# Shaping a minibinder for a Roadblock/LAMTOR2 domain

The starting design is a 72-residue minibinder that pairs its first strand with a strand of its target, a Roadblock/LAMTOR2 domain-containing protein from Desulfonauticus. Its second strand lies against a neighboring helix. The structures are models, so read every effect on binding as a prediction, not a measurement.

Target sequence: MSNILDRLTSLEGVKGVWISVGGRKKSKILLSLDDRVKEQLEQVVNYCQEIVKGEKIVLGCKTEYDFFLINVFSSDTYVVVWAGETIDSAILKMEIDIILEEFFENNKSLFKKFKFW

Starting binder: MEPIAKLTFFAESDKPVKIFFFLDGLSVFVTVNKDGDASAKIADSDKYSVKVEPNDDGTVDINIYRKDDDDQ

Folding the sequences together gives this model.
């Protein structure tokens, strides 16, 4: 879990990452975020956690100064990435998606092995 | 006419998603329906309006304007 935080925050432009995996929460926050925006992100994630089933929910929001990418995989698993001014949010999203796929494919394989044992 | 605030948004969901944004003191509600169409609504609709403009890359621009009180 700490390794994925380090990988995500090492991406150019990333200002913070919030993760829950199976209800275990961690964050790595490099710059302060407006409390009002932080509260709104929490409300969006909570709503997505209530409705998610089967396929994950992905939300992206870019303002003049910020980019937020929210992946909600299940009621207890999500990843929120906050980035600043990025010239190419599509490239950043692609880099994040690669990291997320690698992390959850590895965990999926491990979980699958435990279930068969 | 220039928007006073703009955000670019996308959602990937097989269910309607309602999202609340606080942007420069403005409360904006965005809904993405099952078909992928997006709509937006702003809390102070007497003072502000919102336009939703889809882009070629699958994102949506949500532009917020101040309503003009002048009758011309």
């Amino acid at each position: 879990m700490s390794n994925i935080l380090d990988r995500l925050t090492s991406l150019e432009g990333v200002k913070g990452v919030w993760i829950s995996v199976g209800g275990r929460k961690k964050s790595k926050i490099l710059l302060s975020l407006d409390d009002r925006v932080k509260e709104q992100l929490e409300q969006v994630v909570n709503y997505c956690q209530e409705i998610v089933k089967g396929e994950k929910i992905v939300l992206g929001c870019k303002t003049e100064y910020d980019f937020f990418l929210i992946n909600v995989f299940s009621s207890d698993t999500y990843v929120v990435v906050w980035a600043g001014e990025t010239i190419d949010s599509a490239i950043l999203k692609m880099e994040i998606d690669i990291i997320l796929e690698e992390f959850f494919e590895n965990n999926k394989s491990l979980f699958k092995k435990f279930k068969f044992w | 006419m220039e928007p006073i605030a703009k955000l670019t948004f996308f959602a990937e969901s097989d269910k309607p998603v309602k999202i609340f944004f606080f942007l420069d003191g403005l409360s904006v509600f965005v809904t993405v329906n099952k078909d992928g169409d997006a709509s937006a609504k702003i809390a102070d609709s007497d003072k502000y309006s919102v336009k939703v403009e889809p882009n070629d890359d699958g994102t949506v621009d949500i532009n917020i304007y101040r309503k003009d009180d002048d009758d011309q």

Binder Thr8, Phe10 and Glu12 make backbone hydrogen bonds with target Lys62, Gly60 and Val58, respectively. Below, residues belong to the binder unless marked as the target's.

## The two contact strands

What does Lys18Arg + Asp46Glu do, when Lys18 has a backbone hydrogen bond to target Tyr47 and loop residue Asp46 has no lasting contact? Predicted affinity is about the same. Arg18 only grazes that tyrosine, and both substitutions conserve charge, which may explain the tie.

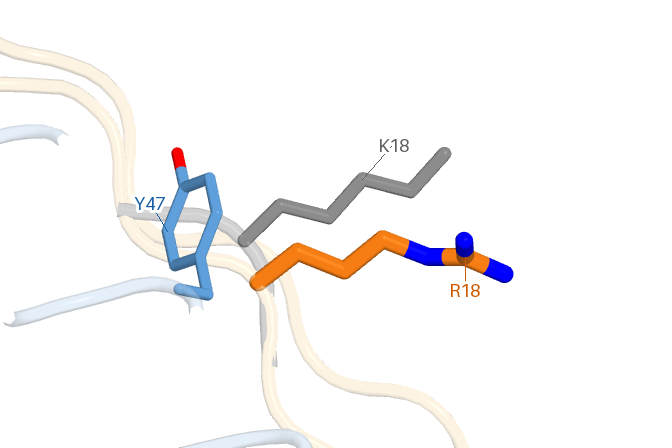
Lys18Arg beside target Tyr47, with the old side chain gray, the new one orange and target residues blue. The close-ups each come from a single predicted structure, whose polar contacts are dashed; the text goes by what most predictions agree on, which may be fewer bonds.

Glu12 pairs with target Val58, Lys18 bonds to target Tyr47, and Leu23 rests on target Thr63. How does Glu12Met + Lys18Ile + Leu23Gln fare? It scores below the start. Met12 and Gln23 retain their partners, but Ile18 loses the hydrogen bond, a possible contributor.

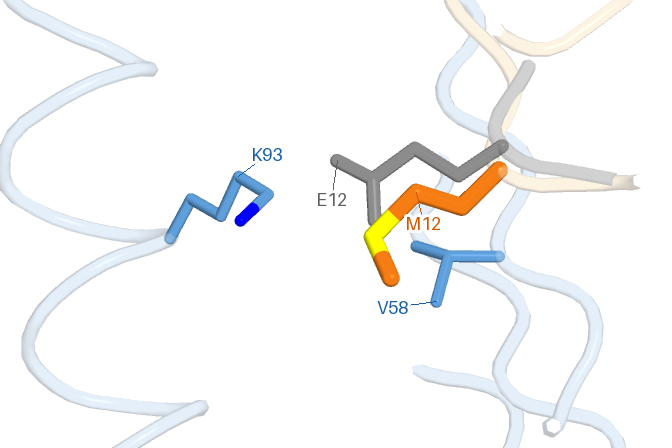
Glu12Met with target Val58 and Lys93.

Phe9 brushes target Leu59, Gly60 and Cys61, while Phe22 lies against target Arg36 and bonds to target Gln40. What follows from Phe9Asp + Phe22Tyr? The predicted loss is large, and the binder cannot be placed reliably. Putting a charge beside a nonpolar patch is a plausible cause.

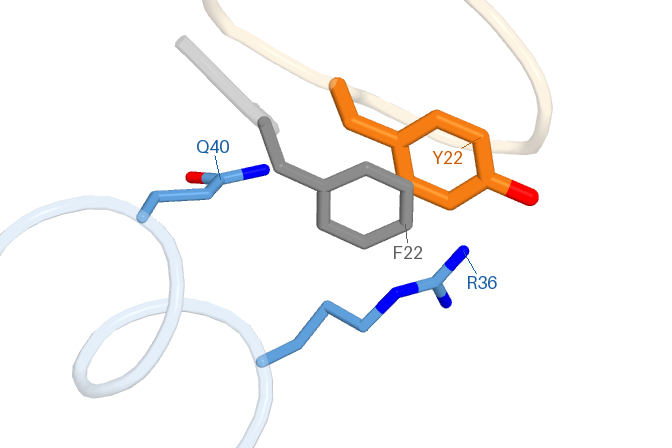
Phe22Tyr overlaid on the earlier pose, with target Arg36 and Gln40.

What about Phe9Leu + Phe20Trp + Leu23Val, which alters that same light contact and the residues touching target Gln40 and Thr63? It scores level with the start. Leu9 settles against target Cys61, perhaps offsetting looser contacts elsewhere: Trp20 only skims target Val44, and Val23 has no steady partner.

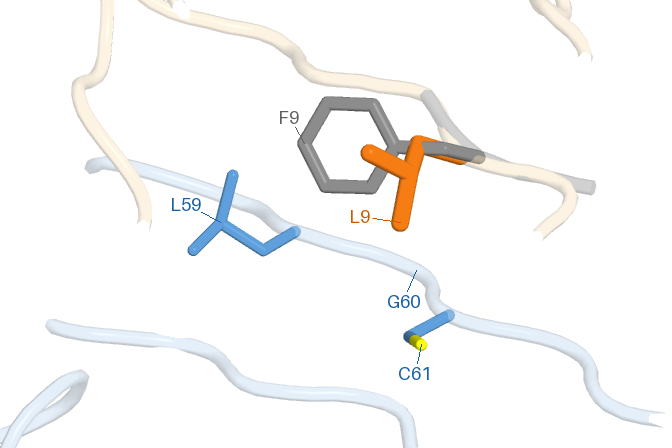
Phe9Leu with target Leu59, Gly60 and Cys61.

Phe10 nestles among target Val58, Leu59, Gly60, Leu69 and Lys93, while Val17 and Phe21 meet target Tyr47 and Cys61. How does Phe10Leu + Val17Ala + Phe21Tyr compare? This candidate is far less likely to bind, by the model. No dependable pose emerges, possibly because two nonpolar contacts shrink while a third turns more polar.

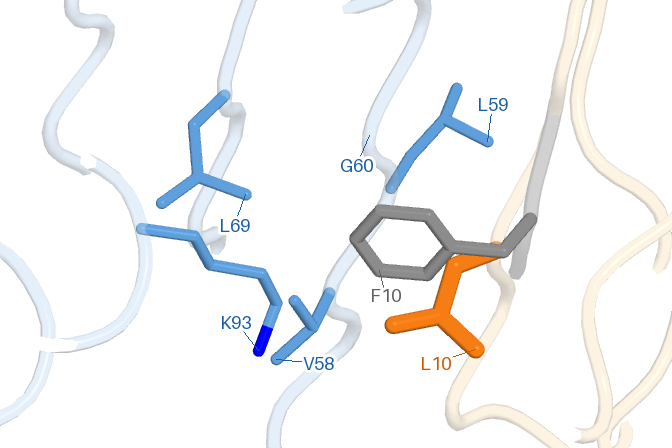
Phe10Leu with target Val58, Leu59, Gly60, Leu69 and Lys93.

Does Leu7Val + Phe22Ile matter, given that Leu7 touches target Cys61 and Phe22 touches target Arg36 and Gln40? Predicted affinity hardly moves. Val7 shifts to target Thr63, and Ile19 leaves target Leu59. Ile22 keeps the backbone bond to target Gln40, suggesting that the ring is dispensable.

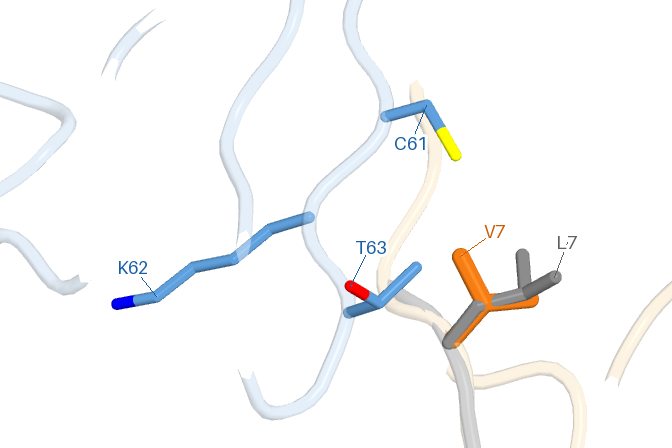
Leu7Val with target Cys61, Lys62 and Thr63.

Phe10 sits over target Gly60, while Pro16 and Phe22 make backbone bonds to target Tyr47 and Gln40. What comes of Phe10Tyr + Pro16Val + Phe22His? A predicted gain makes this the best design so far, and all three substitutions carry forward. Tyr10 and His22 keep their backbone bonds, Val16 loses its own, and Asp14 now meets target Glu55. The loop may sit better, though no single substitution can be credited.

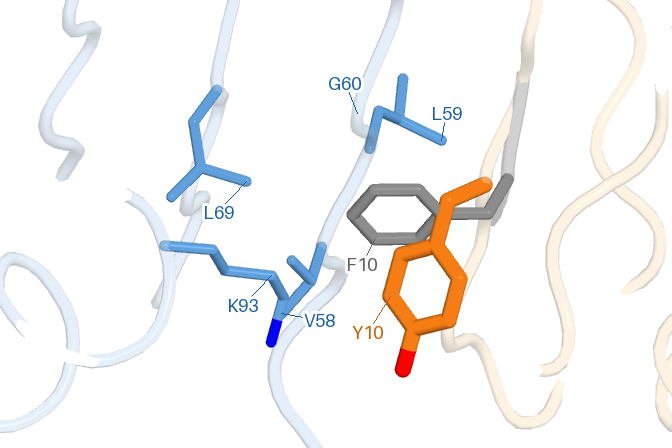
Phe10Tyr with target Val58, Leu59, Gly60, Leu69 and Lys93.

## Around the target's Leu59 and Gly60

Tyr10 now contacts target Val58, Gly60 and Lys93, and Ile19 bridges target Val44 and Leu59. Where does Tyr10Phe + Ile19Pro land? It scores below the best design so far. Phe10 reaches target Phe67 and Leu69, and Glu12 forms a salt bridge with target Lys93. However, Pro19 leaves target Val44, Asp14 loses its contact and Lys18 its hydrogen bond, so proline may distort the second strand.

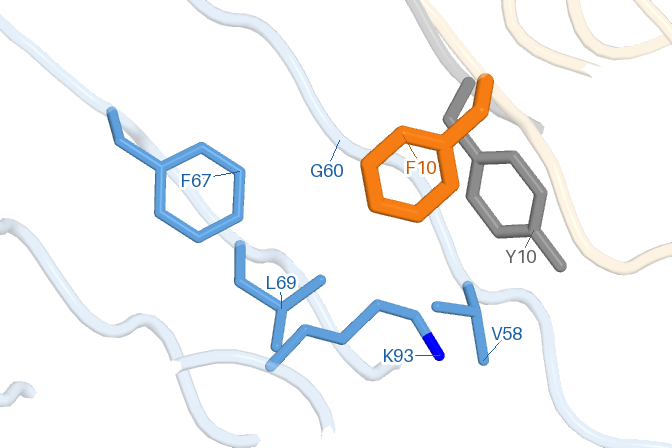
Tyr10Phe with target Val58, Gly60, Phe67, Leu69 and Lys93.

How does Ile19Pro + Ser45Lys do, changing that bridging isoleucine and a loop serine with no regular partner? Predicted affinity is much lower. Pro19 still touches target Val44 and Leu59, but the same Asp14 and Lys18 interactions vanish. The contacts do not explain the size of the loss.

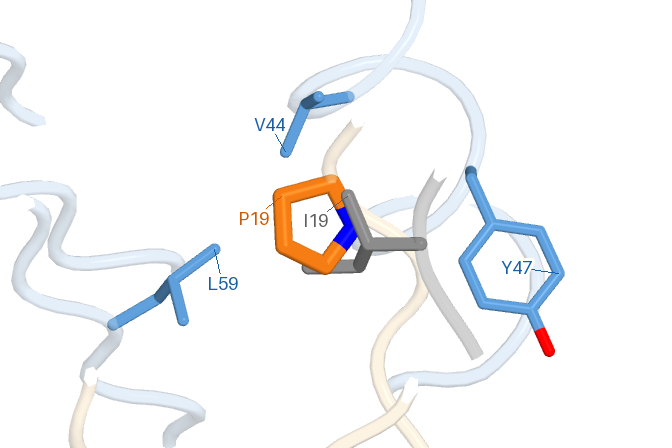
Ile19Pro with target Val44, Tyr47 and Leu59.

Thr8 pairs with target Lys62, Val17 grazes target Tyr47 and Leu59, and Ile19 spans target Val44 and Leu59. What is the effect of Thr8Ser + Val17Tyr + Ile19Leu? A large predicted loss follows, with no trustworthy placement. Added bulk and altered branching might crowd the space between the target's helix and strand.

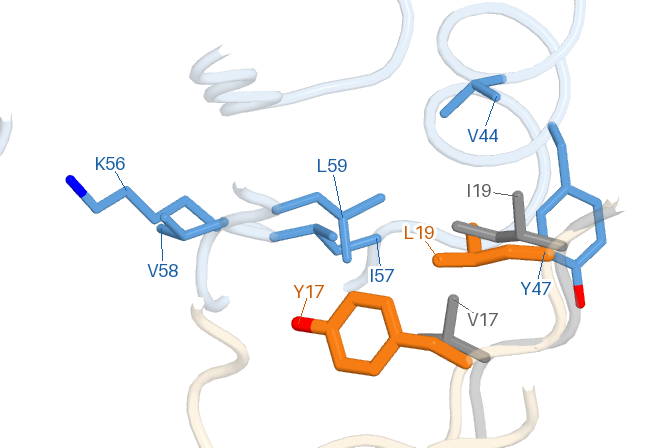
Ile19Leu and Val17Tyr near target Val44, Tyr47, Ile57 and Leu59.

And Leu7Asp + Ile19Trp, where Leu7 meets target Cys61 and Ile19 meets target Val44 and Leu59? The candidate scores far below the best design so far, and its position is uncertain. Either a buried charge or an oversized ring could be responsible.

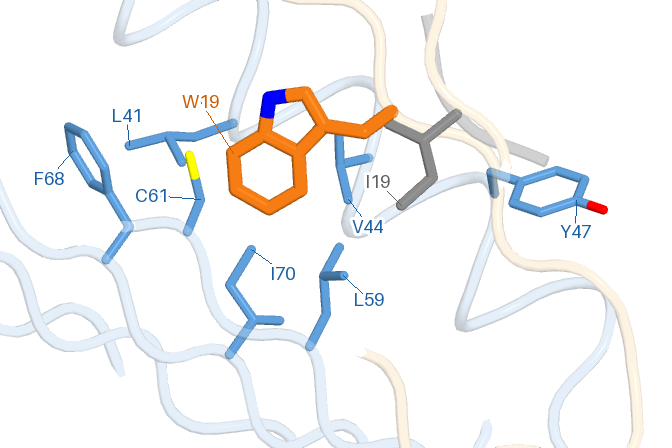
Ile19Trp amid target residues including Val44, Tyr47, Leu59 and Phe68.

What happens with Val17Leu + Ile19Pro, replacing the loosely engaged valine and the isoleucine beside target Leu59? Predicted binding is essentially unchanged. Leu17 takes over from Ser13 against target Ile57, while Pro19 merely brushes target Tyr47. Leucine's reach may compensate for the proline.

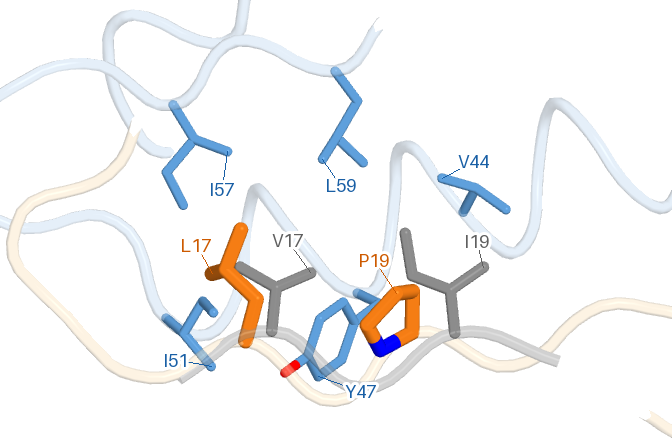
Val17Leu and Ile19Pro with target Val44, Tyr47, Ile51, Ile57 and Leu59.

Tyr10 bonds to target Gly60, and Lys18 to target Tyr47. Does Tyr10Phe + Lys18Arg shift the prediction? It scores about even with the best design so far. Both backbone bonds persist and Phe10 adds target Leu59, so the tyrosine hydroxyl appears inessential.

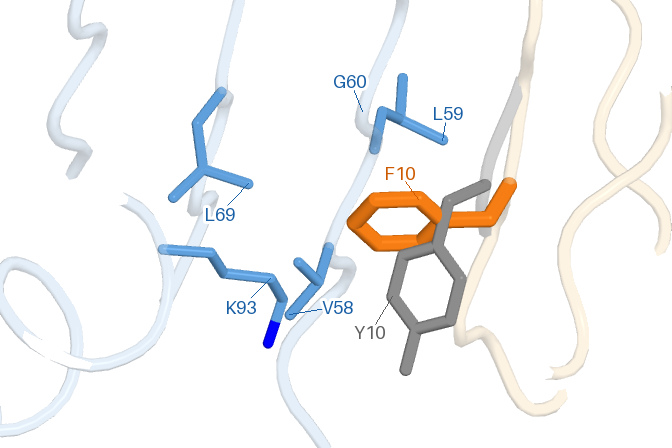
Tyr10Phe with target Val58, Leu59, Gly60, Leu69 and Lys93.

## Strand ends and center

Lys6 lightly touches target Lys62, Thr63 and Glu64, and Tyr10 leans on target Lys93. What does Lys6Ser + Tyr10Arg bring? Binding becomes far less likely, by the model, and no pose is convincing. Arginine removes the ring and may be repelled by target Lys93.

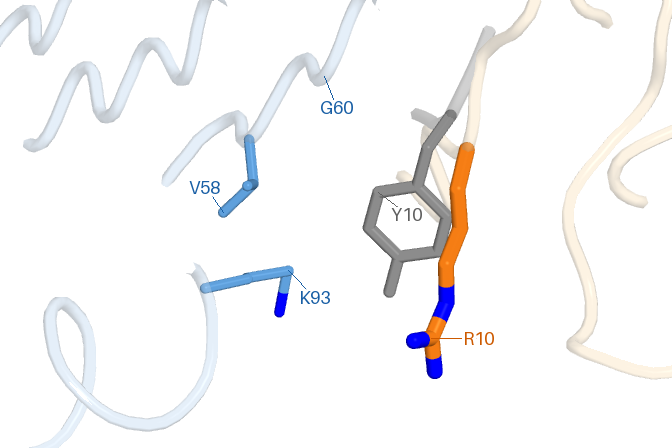
Tyr10Arg overlaid on the earlier pose, with target Val58, Gly60 and Lys93.

How about Lys6Met + Leu23Phe, at two positions that only skim the area around target Thr63? Predicted affinity is far lower, without a reliable pose. Such faint original contacts offer no clear explanation.

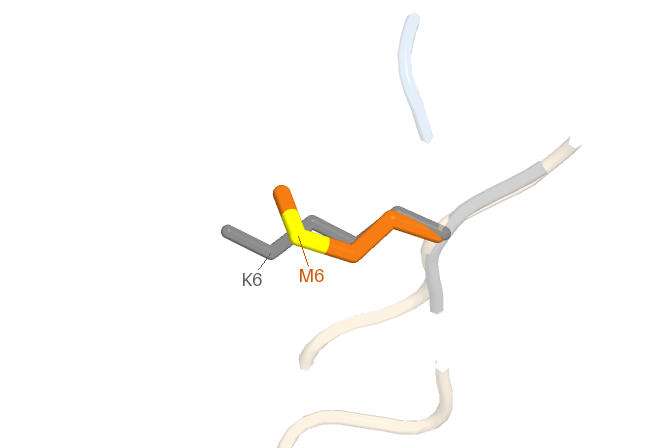
Lys6Met overlaid on the earlier pose, with no target residue near enough to draw.

What results from Tyr10Phe + Lys18Arg + Ile19Pro, at residues touching target Gly60, Tyr47 and Leu59, respectively? The result is a predicted loss. Arg18 rests on target Tyr47 without the hydrogen bond, and Asp14 leaves target Glu55. Since the other two substitutions were neutral together, proline is the likely cause.

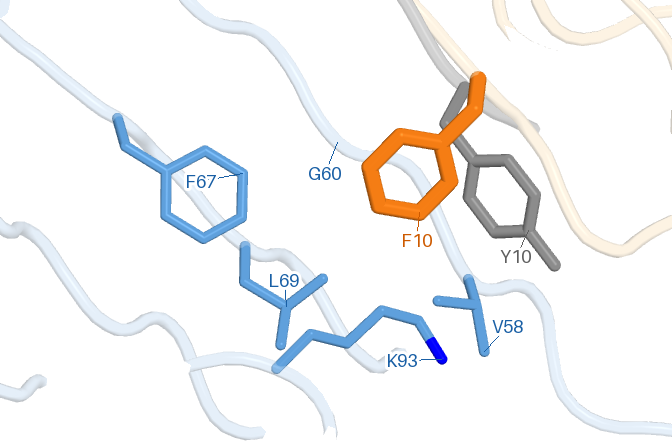
Tyr10Phe with target Val58, Gly60, Phe67, Leu69 and Lys93.

Val17 grazes target Tyr47 and Leu59, while Lys18 bonds to that tyrosine. How does Val17Leu + Lys18Arg perform? It scores above the best design so far, and both substitutions are kept. Leu17 reaches target Ile57 and Arg18 holds the bond, although Ile19 slips from target Val44. The longer nonpolar side chain plausibly helps, but it is never tested alone.

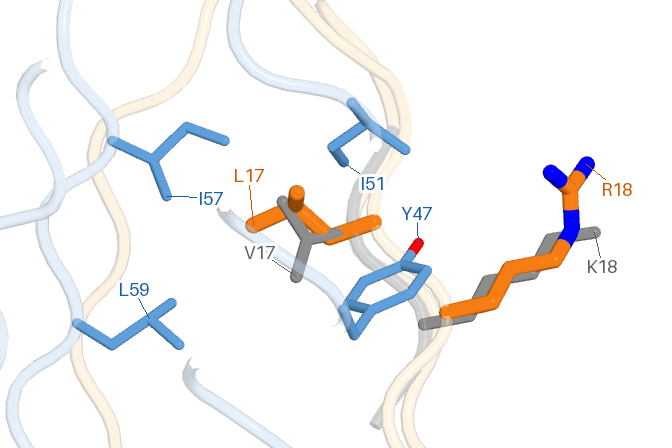
Val17Leu and Lys18Arg with target Tyr47, Ile51, Ile57 and Leu59.

Phe9 now presses on target Leu59, and His22 bonds to target Gln40. What does Phe9Val + His22Asn yield? Predicted affinity is higher, and the pair carries forward. Asn22 retains the backbone bond, Val9 only brushes target Leu59 and Gly60, and Leu7 leaves target Cys61. These contacts do not explain the gain, though valine's preference for strands might contribute.

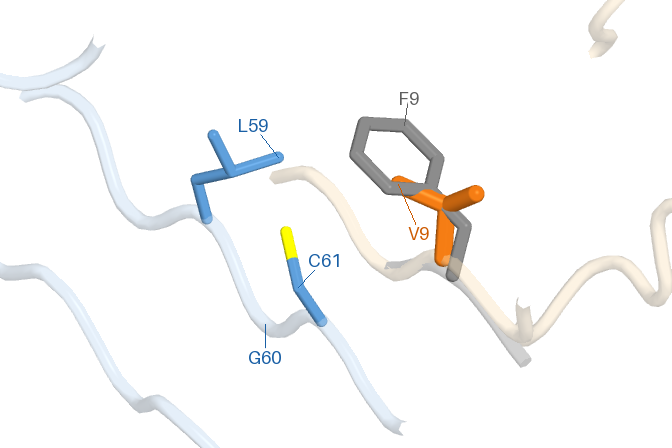
Phe9Val with target Leu59, Gly60 and Cys61.

Tyr10, Leu17 and Phe21 lie against target Lys93, Ile57 and Cys61, respectively. Where does Tyr10Phe + Leu17Gly + Phe21Leu stand? It shows a large predicted loss. Phe10 gains neighbors, but Gly17 and Leu21 scarcely reach the target, Arg18 loses its hydrogen bond and Ile19 leaves target Leu59. Reduced packing along the second strand is the probable cost.

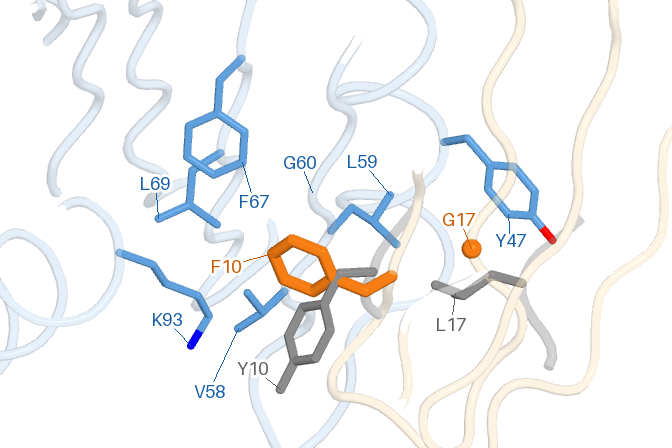
Tyr10Phe and Leu17Gly near target Tyr47, Leu59, Gly60 and Lys93.

## The whole interface

The best design overall carries Phe9Val + Phe10Tyr + Pro16Val + Val17Leu + Lys18Arg + Phe22Asn. It scores far above the start, with a confidently predicted interface.

Final binder: MEPIAKLTVYAESDKVLRIFFNLDGLSVFVTVNKDGDASAKIADSDKYSVKVEPNDDGTVDINIYRKDDDDQ

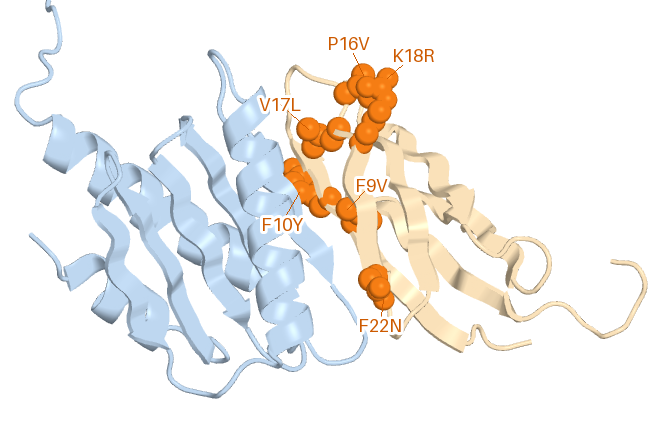
The final complex, with the target pale blue, the binder pale orange and side chains that differ from the start as orange spheres.

The predictions favor a binder that pairs its backbone at positions 8, 10 and 12 with target Lys62, Gly60 and Val58. Position 10 suits an aromatic ring, either tyrosine or phenylalanine, against target Lys93, where Glu12 can add a salt bridge. Position 9 accepts nonpolar side chains as small as valine.

On the second strand, they favor nonpolar side chains of fitting size: Leu17 against target Ile57, Ile19 among target Val44, Tyr47 and Leu59, and Phe21 on target Cys61. Positions 18 and 22 supply backbone bonds to target Tyr47 and Gln40, with lysine or arginine suiting the former and varied side chains tolerated at the latter.

The predictions disfavor aspartate at 7 or 9, arginine at 10, very small or bulky residues at 17, and tryptophan or, usually, proline at 19. Most of these warnings come from combined substitutions, so the blame on any one residue remains tentative.